# Nanobody variants against a DUF3850 domain-containing protein

The target was a DUF3850 domain-containing protein.

Target sequence: MCTVHELKIGPMFFSEVLSGNKKAEFRINDREFKCGDFLMLREWEGEYTGNQFIVRITHILEVSNLVSDCSNWVMLSIEPINDQSASVKG

Starting nanobody, numbered sequentially along the chain: QLQLVESGGGLVQAGGSLRLSCTASGSTNSMGWFRQGPGKEREFVAWISGSGGTTHYADSVKGRFTISRDNAKNTLYLQMNSLKSEDTAVYYCAADSEKRDIFDVWGKGTRVTVSS

Predicted complex (target, then binder):
């Protein structure tokens, strides 16, 4: 069963996801992320800006396998579900 | 526990319209529509924020489908226009019911069949 995780993302990283340059998210796995789940990345700068972008998790690396001090951190490989950009008005 | 019940599915000819409804047994945060076509993986269709102020759509449905919500009635809608055979699927409503920024509840789905 897939699900949707809503995550806040800063404007700089948000713009890199939109451009296709940023293809990974480094997060504490407090959400039970699974391959095939969606991330709704909502741009946040002290408040939601109204811009968002949806991506799919394609791979999960448990960082504790590589670094002993990073329990419960994961690297999420992400890809856009379509060639889309956030809807921006103005 | 919170429940979601979809309705409004049915058989429609290509080019036609349907309006799906999803009634929640209580208030929810953000909500969305997903669909699963025959032999396919479940795919994202549309998303709406808890207030209803922002929306997002899959490219395949942009301009044809409109997601909306009536929070006084705890009801989510999907207006589907200009339907195509590839829109044939079971449509699922999903919601973030506990304000944890994860969709933690799903409906059982309503079937939409678009005939050519």
């Amino acid at each position: 069963m897939c699900t949707v995780h809503e995550l806040k993302i800063g404007p700089m990283f948000f713009s890199e996801v939109l451009s296709g340059n940023k293809k990974a998210e480094f997060r504490i796995n407090d959400r039970e992320f699974k391959c095939g789940d969606f991330l709704m990345l909502r741009e946040w700068e002290g408040e939601y800006t109204g811009n968002q972008f949806i991506v799919r998790i394609t791979h999960i690396l448990e960082v504790s396998n590589l670094v002993s001090d990073c329990s419960n951190w994961v690297m999420l490989s992400i890809e856009p579900i379509n060639d889309q950009s956030a809807s921006v008005k103005g | 526990q919170l429940q979601l019940v979809e309705s409004g599915g049915g058989l429609v000819q290509a080019g036609g319209s349907l309006r799906l409804s999803c009634t929640a047994s209580g208030s929810t945060n953000s909500m969305g529509w997903f669909r699963q076509g025959p032999g396919k993986e479940r795919e994202f269709v549309a998303w709406i924020s808890g207030s209803g102020g922002t929306t997002h759509y899959a490219d395949s449905v942009k301009g044809r489908f409109t997601i909306s919500r009536d929070n006084a009635k705890n009801t989510l809608y999907l207006q589907m226009n200009s339907l195509k055979s590839e829109d044939t699927a079971v449509y699922y409503c999903a919601a973030d019911s506990e304000k944890r920024d994860i969709f933690d509840v799903w409906g059982k789905g309503t079937r939409v069949t678009v005939s050519s």

All structures were computer models, and all effects on binding were predicted from them rather than measured.

## The CDR3 loop at the target's N-terminal strand

The first step, p.Phe103Met in the binder, outperformed the starting design in silico. Phe103 had rested against target Val4, paired with it through backbone hydrogen bonding, and made a backbone hydrogen bond to target Thr3. Met103 kept the pairing and packing at Val4 but lost the bond to Thr3.

Elsewhere, binder Trp106 gained packing and a hydrogen bond at target Cys2, and binder Arg42 gained a backbone hydrogen bond to target Arg56. The slimmer, more flexible methionine may have let neighboring residues settle while still covering the valine. This variant became the current lead.

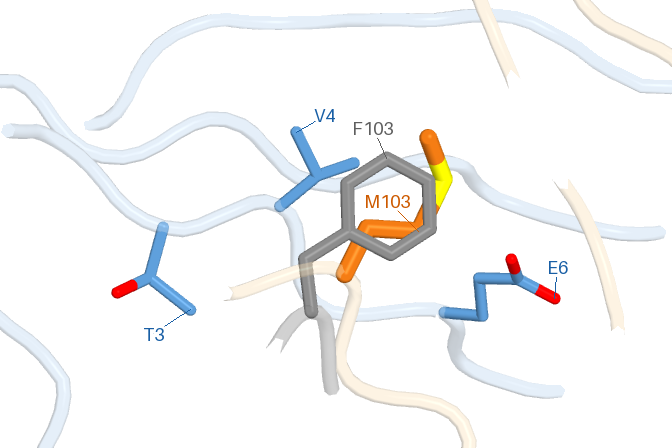
The p.Phe103Met site, with the old side chain in gray, the new one in orange, and target Thr3, Val4 and Glu6 in blue. The close-ups each come from a single predicted structure, whose polar contacts are dashed; the text follows the consensus of the predictions, so the two can differ.

Step 2 combined p.Asp101Lys with p.Met103Leu and ranked far lower than the current lead. Binder Asp101 had paired its backbone with target Glu6 and made a backbone hydrogen bond to target Arg31, although its negative charge lay close to that of Glu6. Lysine would in principle relieve that repulsion, and leucine preserves hydrophobicity, yet the variant could not be placed reliably on the target. Neither edit could be blamed individually, and both were dropped.

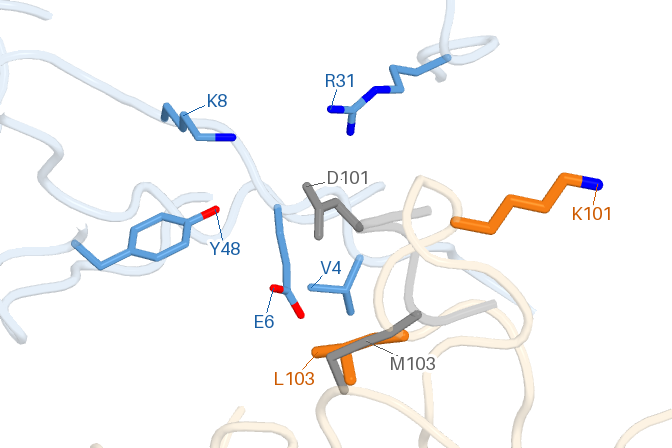
The p.Asp101Lys and p.Met103Leu variant laid onto the earlier design's pose, with target Val4, Glu6, Lys8, Arg31 and Tyr48.

In step 3, p.Met103Ile was predicted to be severely damaging. The backbone pairing and packing that methionine had made with target Val4 could not be assessed for isoleucine, because the modelled complex was too uncertain. Isoleucine is also hydrophobic but branches next to the backbone, which may have crowded the closely paired chains. Met103 was retained.

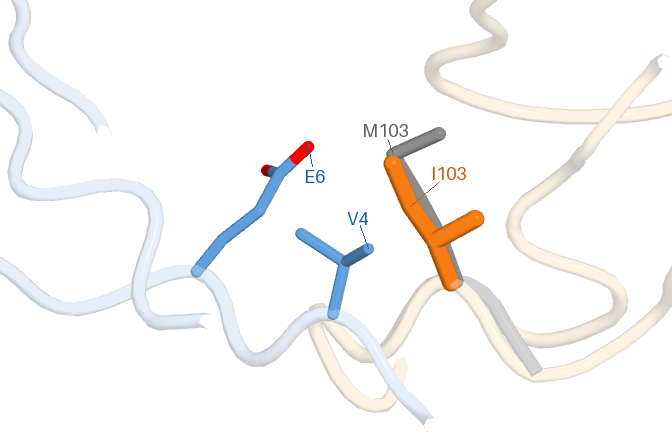
The p.Met103Ile edit beside target Val4 and Glu6.

## The target's strand face and adjoining edge

The edit in step 4, p.Trp47Tyr, was predicted to be tolerated, ranking about level with the current lead. Binder Trp47 had hydrogen-bonded to target Glu6 and lain across target Met40, Arg42 and Gln52. Tyrosine kept the hydrogen bond and the Met40 contact and packed against Glu6, but no longer covered Arg42 or Gln52. Binder Thr54 also lost its packing against target Gly50. A smaller aromatic ring with a polar group apparently sufficed in this background, but it offered no gain and was not adopted.

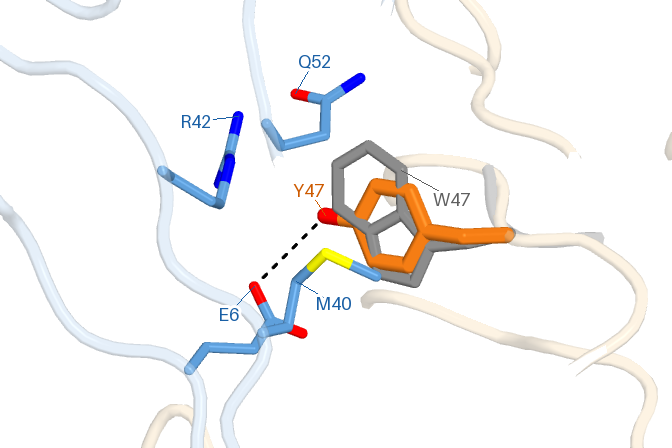
The p.Trp47Tyr edit among target Glu6, Met40, Arg42 and Gln52.

With p.Asp101Tyr, step 5 underperformed in silico. No dependable binding geometry emerged to replace the aspartate's backbone bonds with target Glu6 and Arg31. As in step 2, removing the negative charge near Glu6 brought no benefit. One possibility is that the short aspartate supported a loop shape worth more than the cost of the repulsion. It stayed in the current lead.

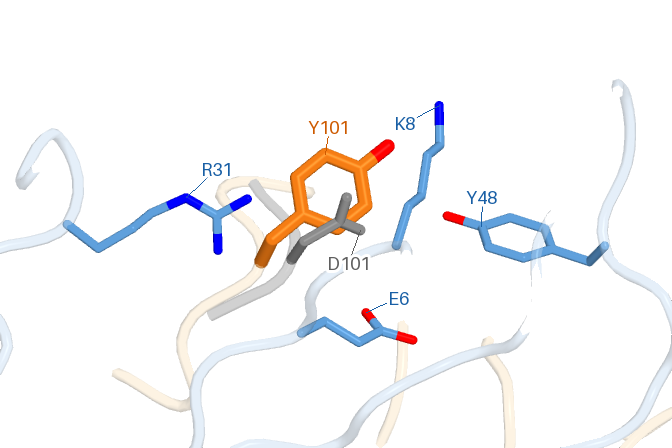
The p.Asp101Tyr edit with target Glu6, Lys8, Arg31 and Tyr48.

Step 6 paired p.Trp47Ser with p.Arg100Asp and was computed to be strongly unfavorable. The variant had no trustworthy placement, so any explanation rested on the earlier contacts. Serine removed the ring that had covered target Met40, Arg42 and Gln52. Binder Arg100 had only grazed target Arg31, but reversing its charge put another acid beside binder Asp101. Either change could have contributed, and neither was kept.

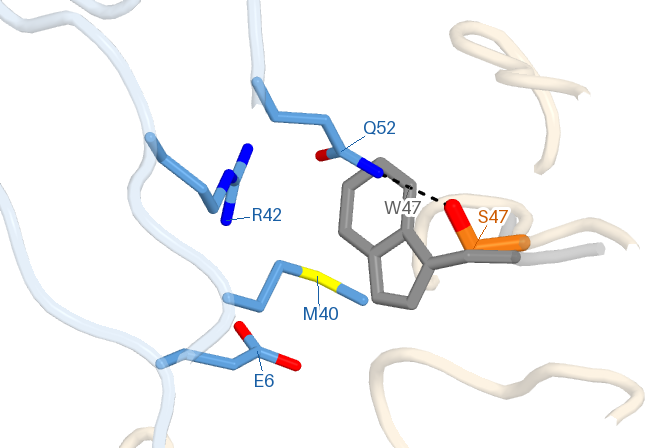
The p.Trp47Ser edit with target Glu6, Met40, Arg42 and Gln52.

In step 7, p.Met103Gly was far inferior by the score. Glycine can in principle form the same backbone bonds with target Val4 as methionine, but no reliable complex was obtained. It has no side chain to cover the valine and makes a loop more flexible, so the pairing may have depended on support from a suitably shaped side chain. The edit was discarded.

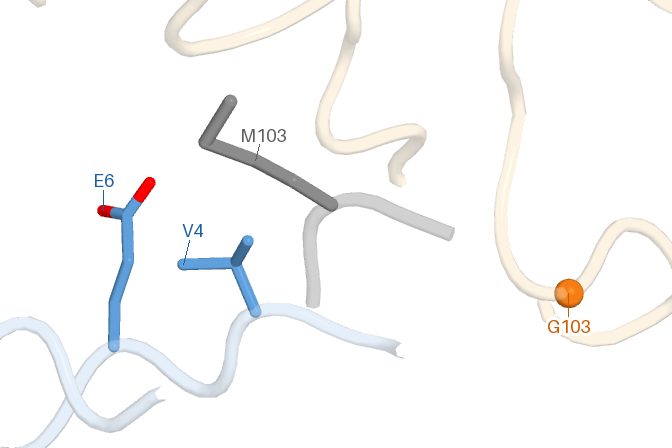
The p.Met103Gly variant superimposed on the earlier design's pose, next to target Val4 and Glu6.

## The CDR1 and CDR2 loops

Step 8 introduced p.Thr54Ala, which left the ranking essentially unchanged. Binder Thr54 had packed against Gly50 in a target loop, whereas alanine made only glancing contact with target Arg42 and Gln52. The threonine's packing therefore seemed to contribute little, and the current lead stayed as it was.

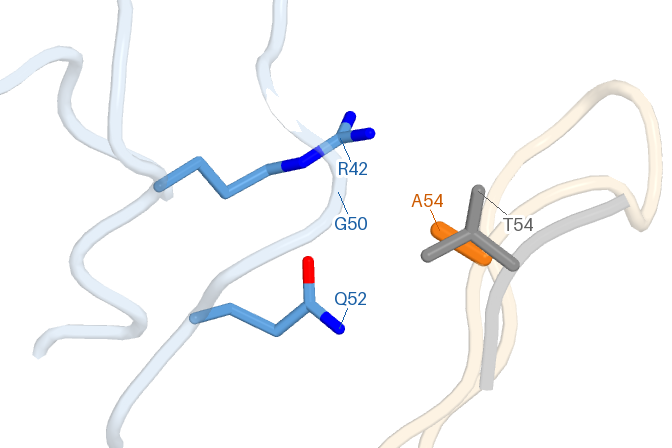
The p.Thr54Ala edit near target Arg42, Gly50 and Gln52.

Together, p.Asn29Gly and p.Thr54Ser in step 9 ranked far higher than the current lead. Binder position 29 had no persistent contact with the target before or after the change. At position 54, packing against target Gly50 gave way to light contact with target Arg42, Gly50 and Gln52. Hydrogen bonds were lost between binder Trp47 and target Glu6, and between binder Arg42 and target Arg56.

These contacts did not explain the gain. Glycine may have allowed CDR1 a more comfortable backbone conformation, but neither edit was tested alone. Both were carried forward in the current lead.

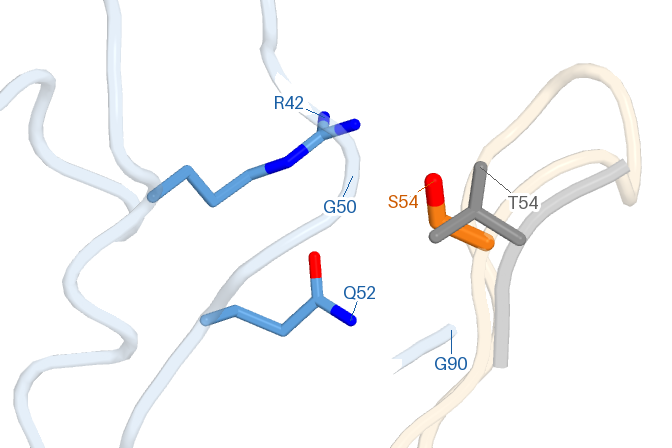
The p.Thr54Ser edit with target Arg42, Gly50, Gln52 and Gly90.

Step 10, p.Ser30Gln, underperformed by a wide margin in silico. Binder Ser30 had hydrogen-bonded to target Glu6. The longer glutamine bonded to the backbone of target Val4 instead and lay against Glu6, while binder Trp47 lost its own packing on that glutamate. The site appeared to suit a short polar group that could reach Glu6 without displacing its neighbors, and serine was retained.

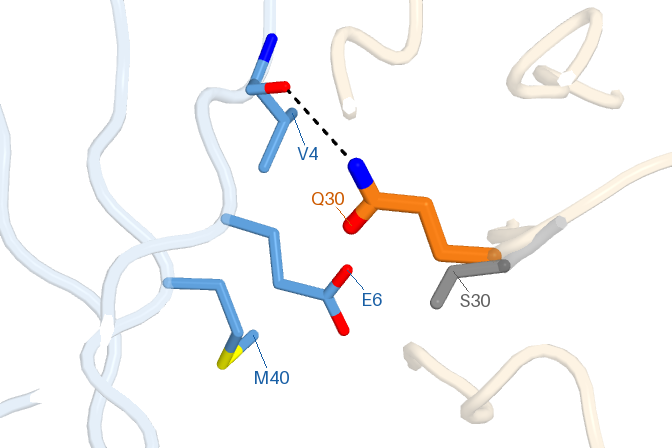
The p.Ser30Gln edit beside target Val4, Glu6 and Met40.

## The surface around target Glu6 and Met40

The combination of p.Trp47Ser and p.His56Ile in step 11 was predicted to be highly damaging. In the current lead, Trp47 packed against target Glu6, Met40, Arg42 and Gln52. Binder His56 covered target Met40, Gln52 and Ile54 and hydrogen-bonded to target Gln84. With both rings replaced, the binder's position became uncertain. Stripping overlapping contacts from the same patch was a plausible cause, although the share due to isoleucine was not isolated. The pair was rejected.

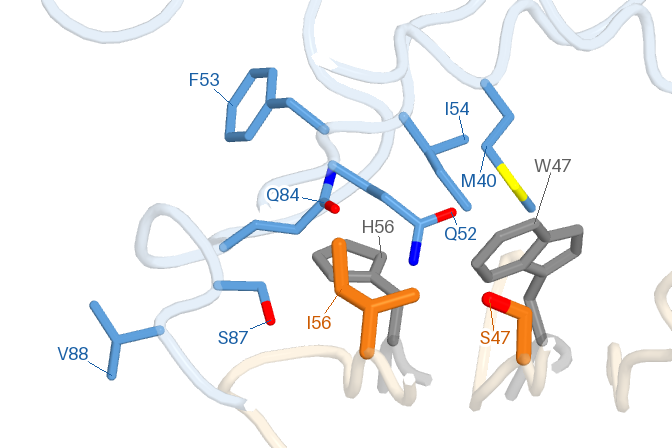
The p.His56Ile and p.Trp47Ser edits with target residues including Met40, Gln52, Ile54 and Gln84.

In step 12, p.Trp47Arg ranked far lower and was set aside. The modelling yielded no convincing arrangement of the two proteins. Arginine could in principle pair with target Glu6, but it would also bring a positive charge close to target Arg42. It also lacks the broad ring with which tryptophan had covered target Met40, and either difference may have mattered.

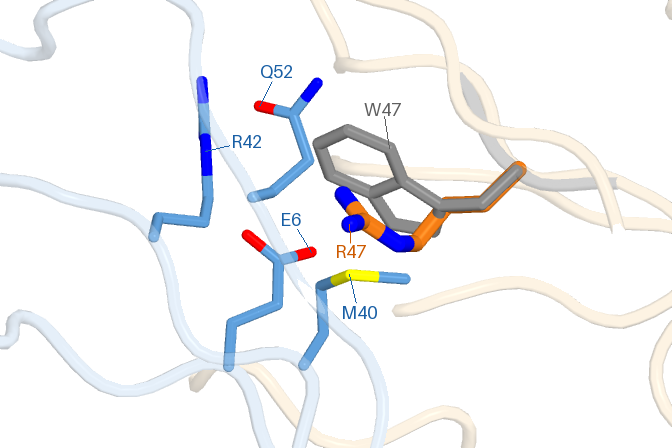
The p.Trp47Arg variant placed on the earlier design's pose, with target Glu6, Met40, Arg42 and Gln52.

Step 13 made the edits p.Ser30Lys and p.Arg100Tyr, and the result was markedly inferior by the score. They replaced the serine that bonded to target Glu6 and the arginine that brushed target Arg31, and the new contacts could not be established. The outcome was consistent with the poor fit of a long side chain at position 30 in step 10, even with a charge complementary to Glu6. An effect of the tyrosine could not be excluded, and neither edit was carried forward.

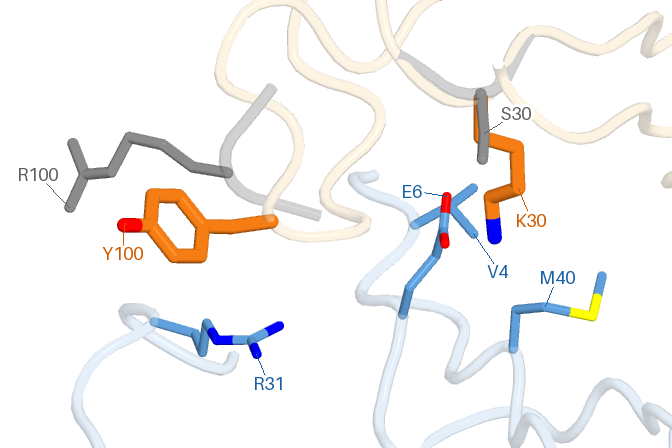
The p.Arg100Tyr and p.Ser30Lys variant overlaid on the earlier design's pose, with target Val4, Glu6, Arg31 and Met40.

Tested alone in step 14, p.Trp47Ser was computed to be unfavorable. Serine hydrogen-bonded to target Gln52 but reproduced none of the tryptophan's packing, and the surrounding interface rearranged. Binder Phe44 lost contact with target Met40, binder His56 with target Ile54, and binder Thr55 lost its backbone bond to Gln52.

In exchange, His56 bonded to target Gly50 and Gln52, and binder Glu41 formed a salt bridge with target Arg56. These polar gains apparently did not compensate for the lost hydrophobic packing, so Trp47 remained.

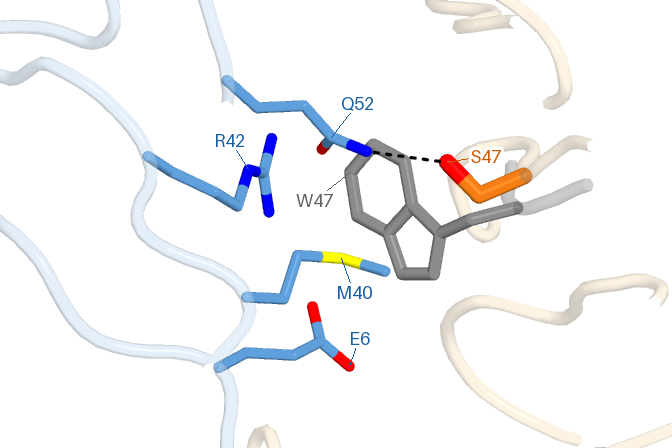
The p.Trp47Ser edit facing target Glu6, Met40, Arg42 and Gln52.

## Contacts around target Arg42 and Arg31

Step 15 joined p.Ser54Gln to p.Ile102Pro and substantially underperformed in silico. Where serine had made only light contact, binder Gln54 hydrogen-bonded to target Arg42 and packed against target Gly50. Binder Trp47 also regained its bond to target Glu6, while binder His56 lost contact with target Ile54.

In CDR3, Ile102 had rested on target Arg31, whereas proline lay against target His5. Neighboring binder Asp101 lost its backbone pairing with Glu6, along with the close approach of their like charges. Proline's constrained backbone may have distorted the loop, but its effect was not separated from that of glutamine. Both edits were dropped.

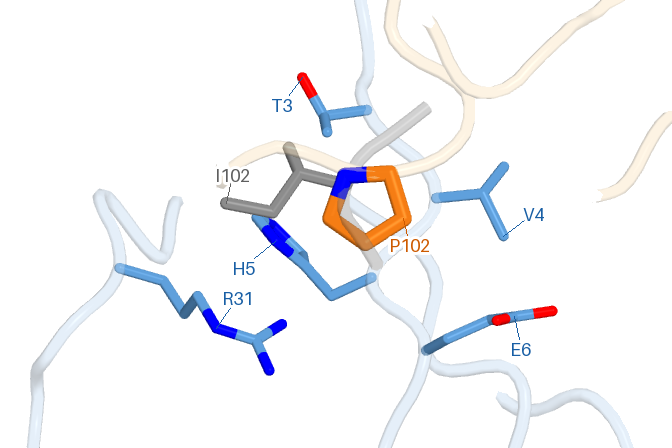
The p.Ile102Pro edit with target Thr3, Val4, His5, Glu6 and Arg31.

In step 16, p.Ser49Asp was predicted to be advantageous. Binder Ser49 had scarcely reached target Arg42, whereas aspartate formed a salt bridge with it. Placing a carboxylate beside this positive side chain probably accounted for the gain, which came despite the loss of packing between binder His56 and target Ile54. The variant became the current lead.

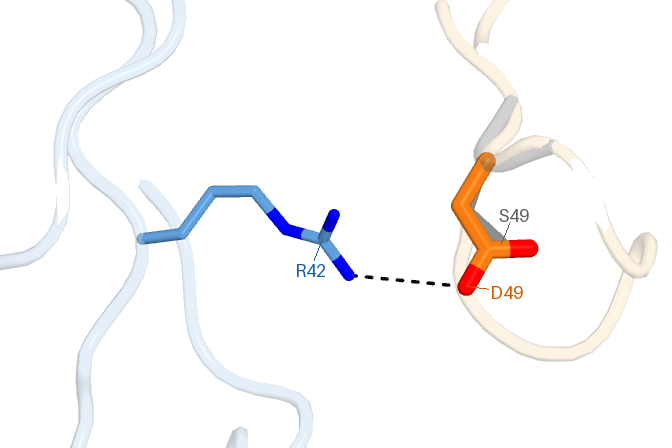
The p.Ser49Asp edit beside target Arg42.

Step 17 repeated p.Trp47Tyr in this background, where it ranked lower than the current lead. Tyrosine kept packing against target Glu6, Met40 and Gln52 and hydrogen-bonded to Glu6 and target Arg42, but no longer packed against the arginine. Binder Ser54 gained bonds to target Gly50 and Gln52, and binder Met103 gained contact with Glu6, while binder His56 came away from Met40.

The lost packing may have outweighed the added hydrogen bonds, and tryptophan was kept. The same edit had been neutral in step 4, so its predicted effect depended on the changes adopted in between.

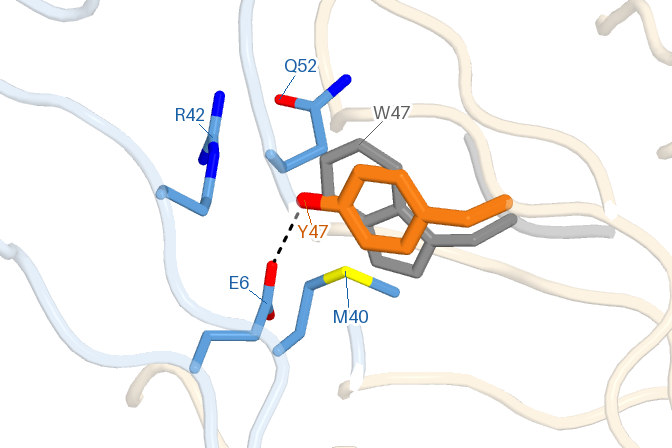
The p.Trp47Tyr edit shown with target Glu6, Met40, Arg42 and Gln52.

The p.Ile102Phe edit of step 18 was computed to be very unfavorable. Isoleucine had packed against target Arg31, but phenylalanine lay on target Thr3 and His5 instead. The larger ring may not have fitted the space beside Arg31, and its new packing along the strand appeared to be a poor substitute. The current lead was unchanged.

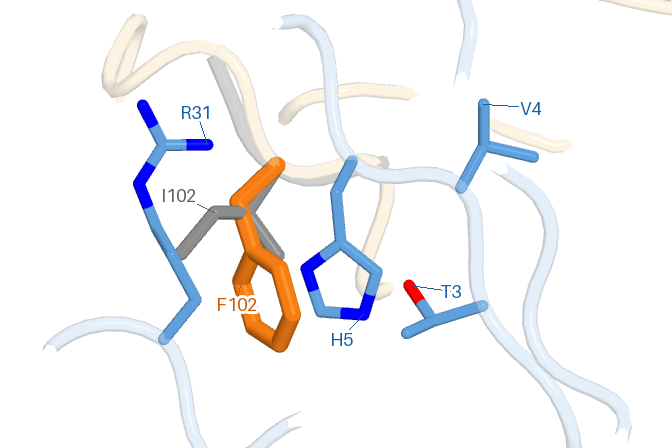
The p.Ile102Phe edit among target Thr3, Val4, His5 and Arg31.

In step 19, p.Ile102Thr was inferior by the score and was not adopted. Threonine shares isoleucine's branching but is smaller and polar, and it traded the packing on target Arg31 for a hydrogen bond to target His5. Every replacement at binder position 102 had thus exchanged Arg31 for His5 in a lower-ranked variant, which suggested that isoleucine's fit against the arginine was useful.

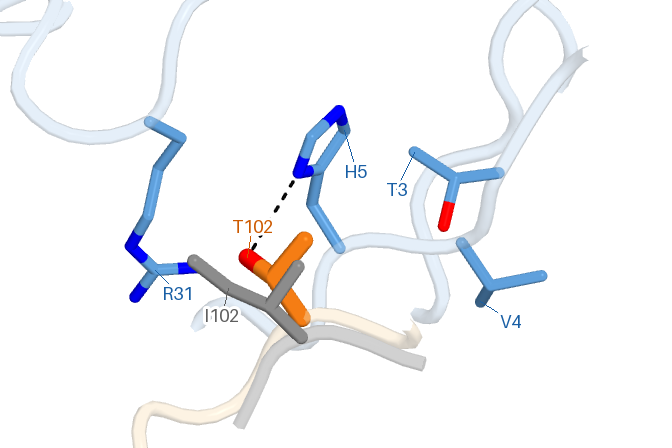
The p.Ile102Thr edit near target Thr3, Val4, His5 and Arg31.

## The interface as a whole

The best design overall came from step 16 and carried p.Asn29Gly, p.Ser49Asp, p.Thr54Ser and p.Phe103Met. It ranked far higher than the starting nanobody, and its interface was predicted with confidence.

Final sequence: QLQLVESGGGLVQAGGSLRLSCTASGSTGSMGWFRQGPGKEREFVAWIDGSGGSTHYADSVKGRFTISRDNAKNTLYLQMNSLKSEDTAVYYCAADSEKRDIMDVWGKGTRVTVSS

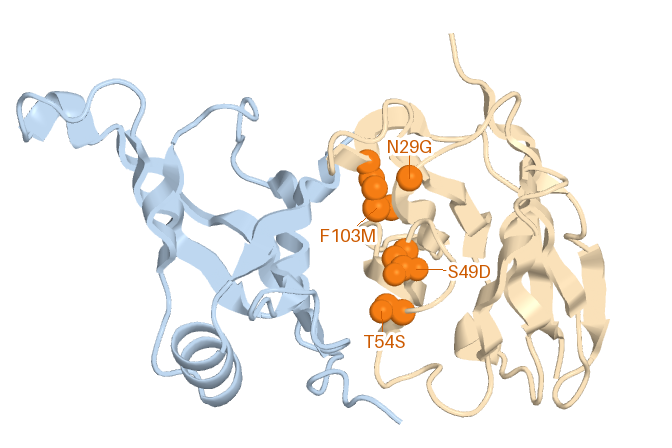
The whole final complex, with the target in pale blue, the binder in pale orange, and side chains that differ from the start as orange spheres.

Along the target's N-terminal strand, the predictions favored a CDR3 that paired its backbone with target Val4 and Glu6 through binder positions 103 and 101. Position 103 did best with flexible, hydrophobic methionine, less well with phenylalanine, and poorly with isoleucine or glycine. Aspartate was preferred at 101 despite the nearby like charge, and isoleucine at 102, against target Arg31. A short serine at binder position 30 supplied a hydrogen bond to Glu6.

On the strand face, the predictions favored a large aromatic side chain at binder position 47, with tryptophan covering target Glu6, Met40, Arg42 and Gln52, and an aspartate at 49 to pair with that arginine. Binder His56 shared the Met40 patch and bonded to target Gln84 and Ser87. Small residues were accepted at binder position 54, and Gly29 with Ser54 was favored as a pair.

Other contacts in the final model were never varied, so their importance remained untested. Binder Phe34 covered target Val4 and Phe38, binder Phe44 covered target Met40, Ile54 and Ile81, and binder Trp106 lay on target Met1 and Cys2. Binder Asp59 and Ser60 bonded to the target loop around Asp83.

The predictions argued against long side chains at binder position 30, small or positively charged ones at 47, and the tested replacements of Asp101 and Ile102. They generally favored preserving the existing packing and backbone pairing over adding hydrogen bonds at their expense.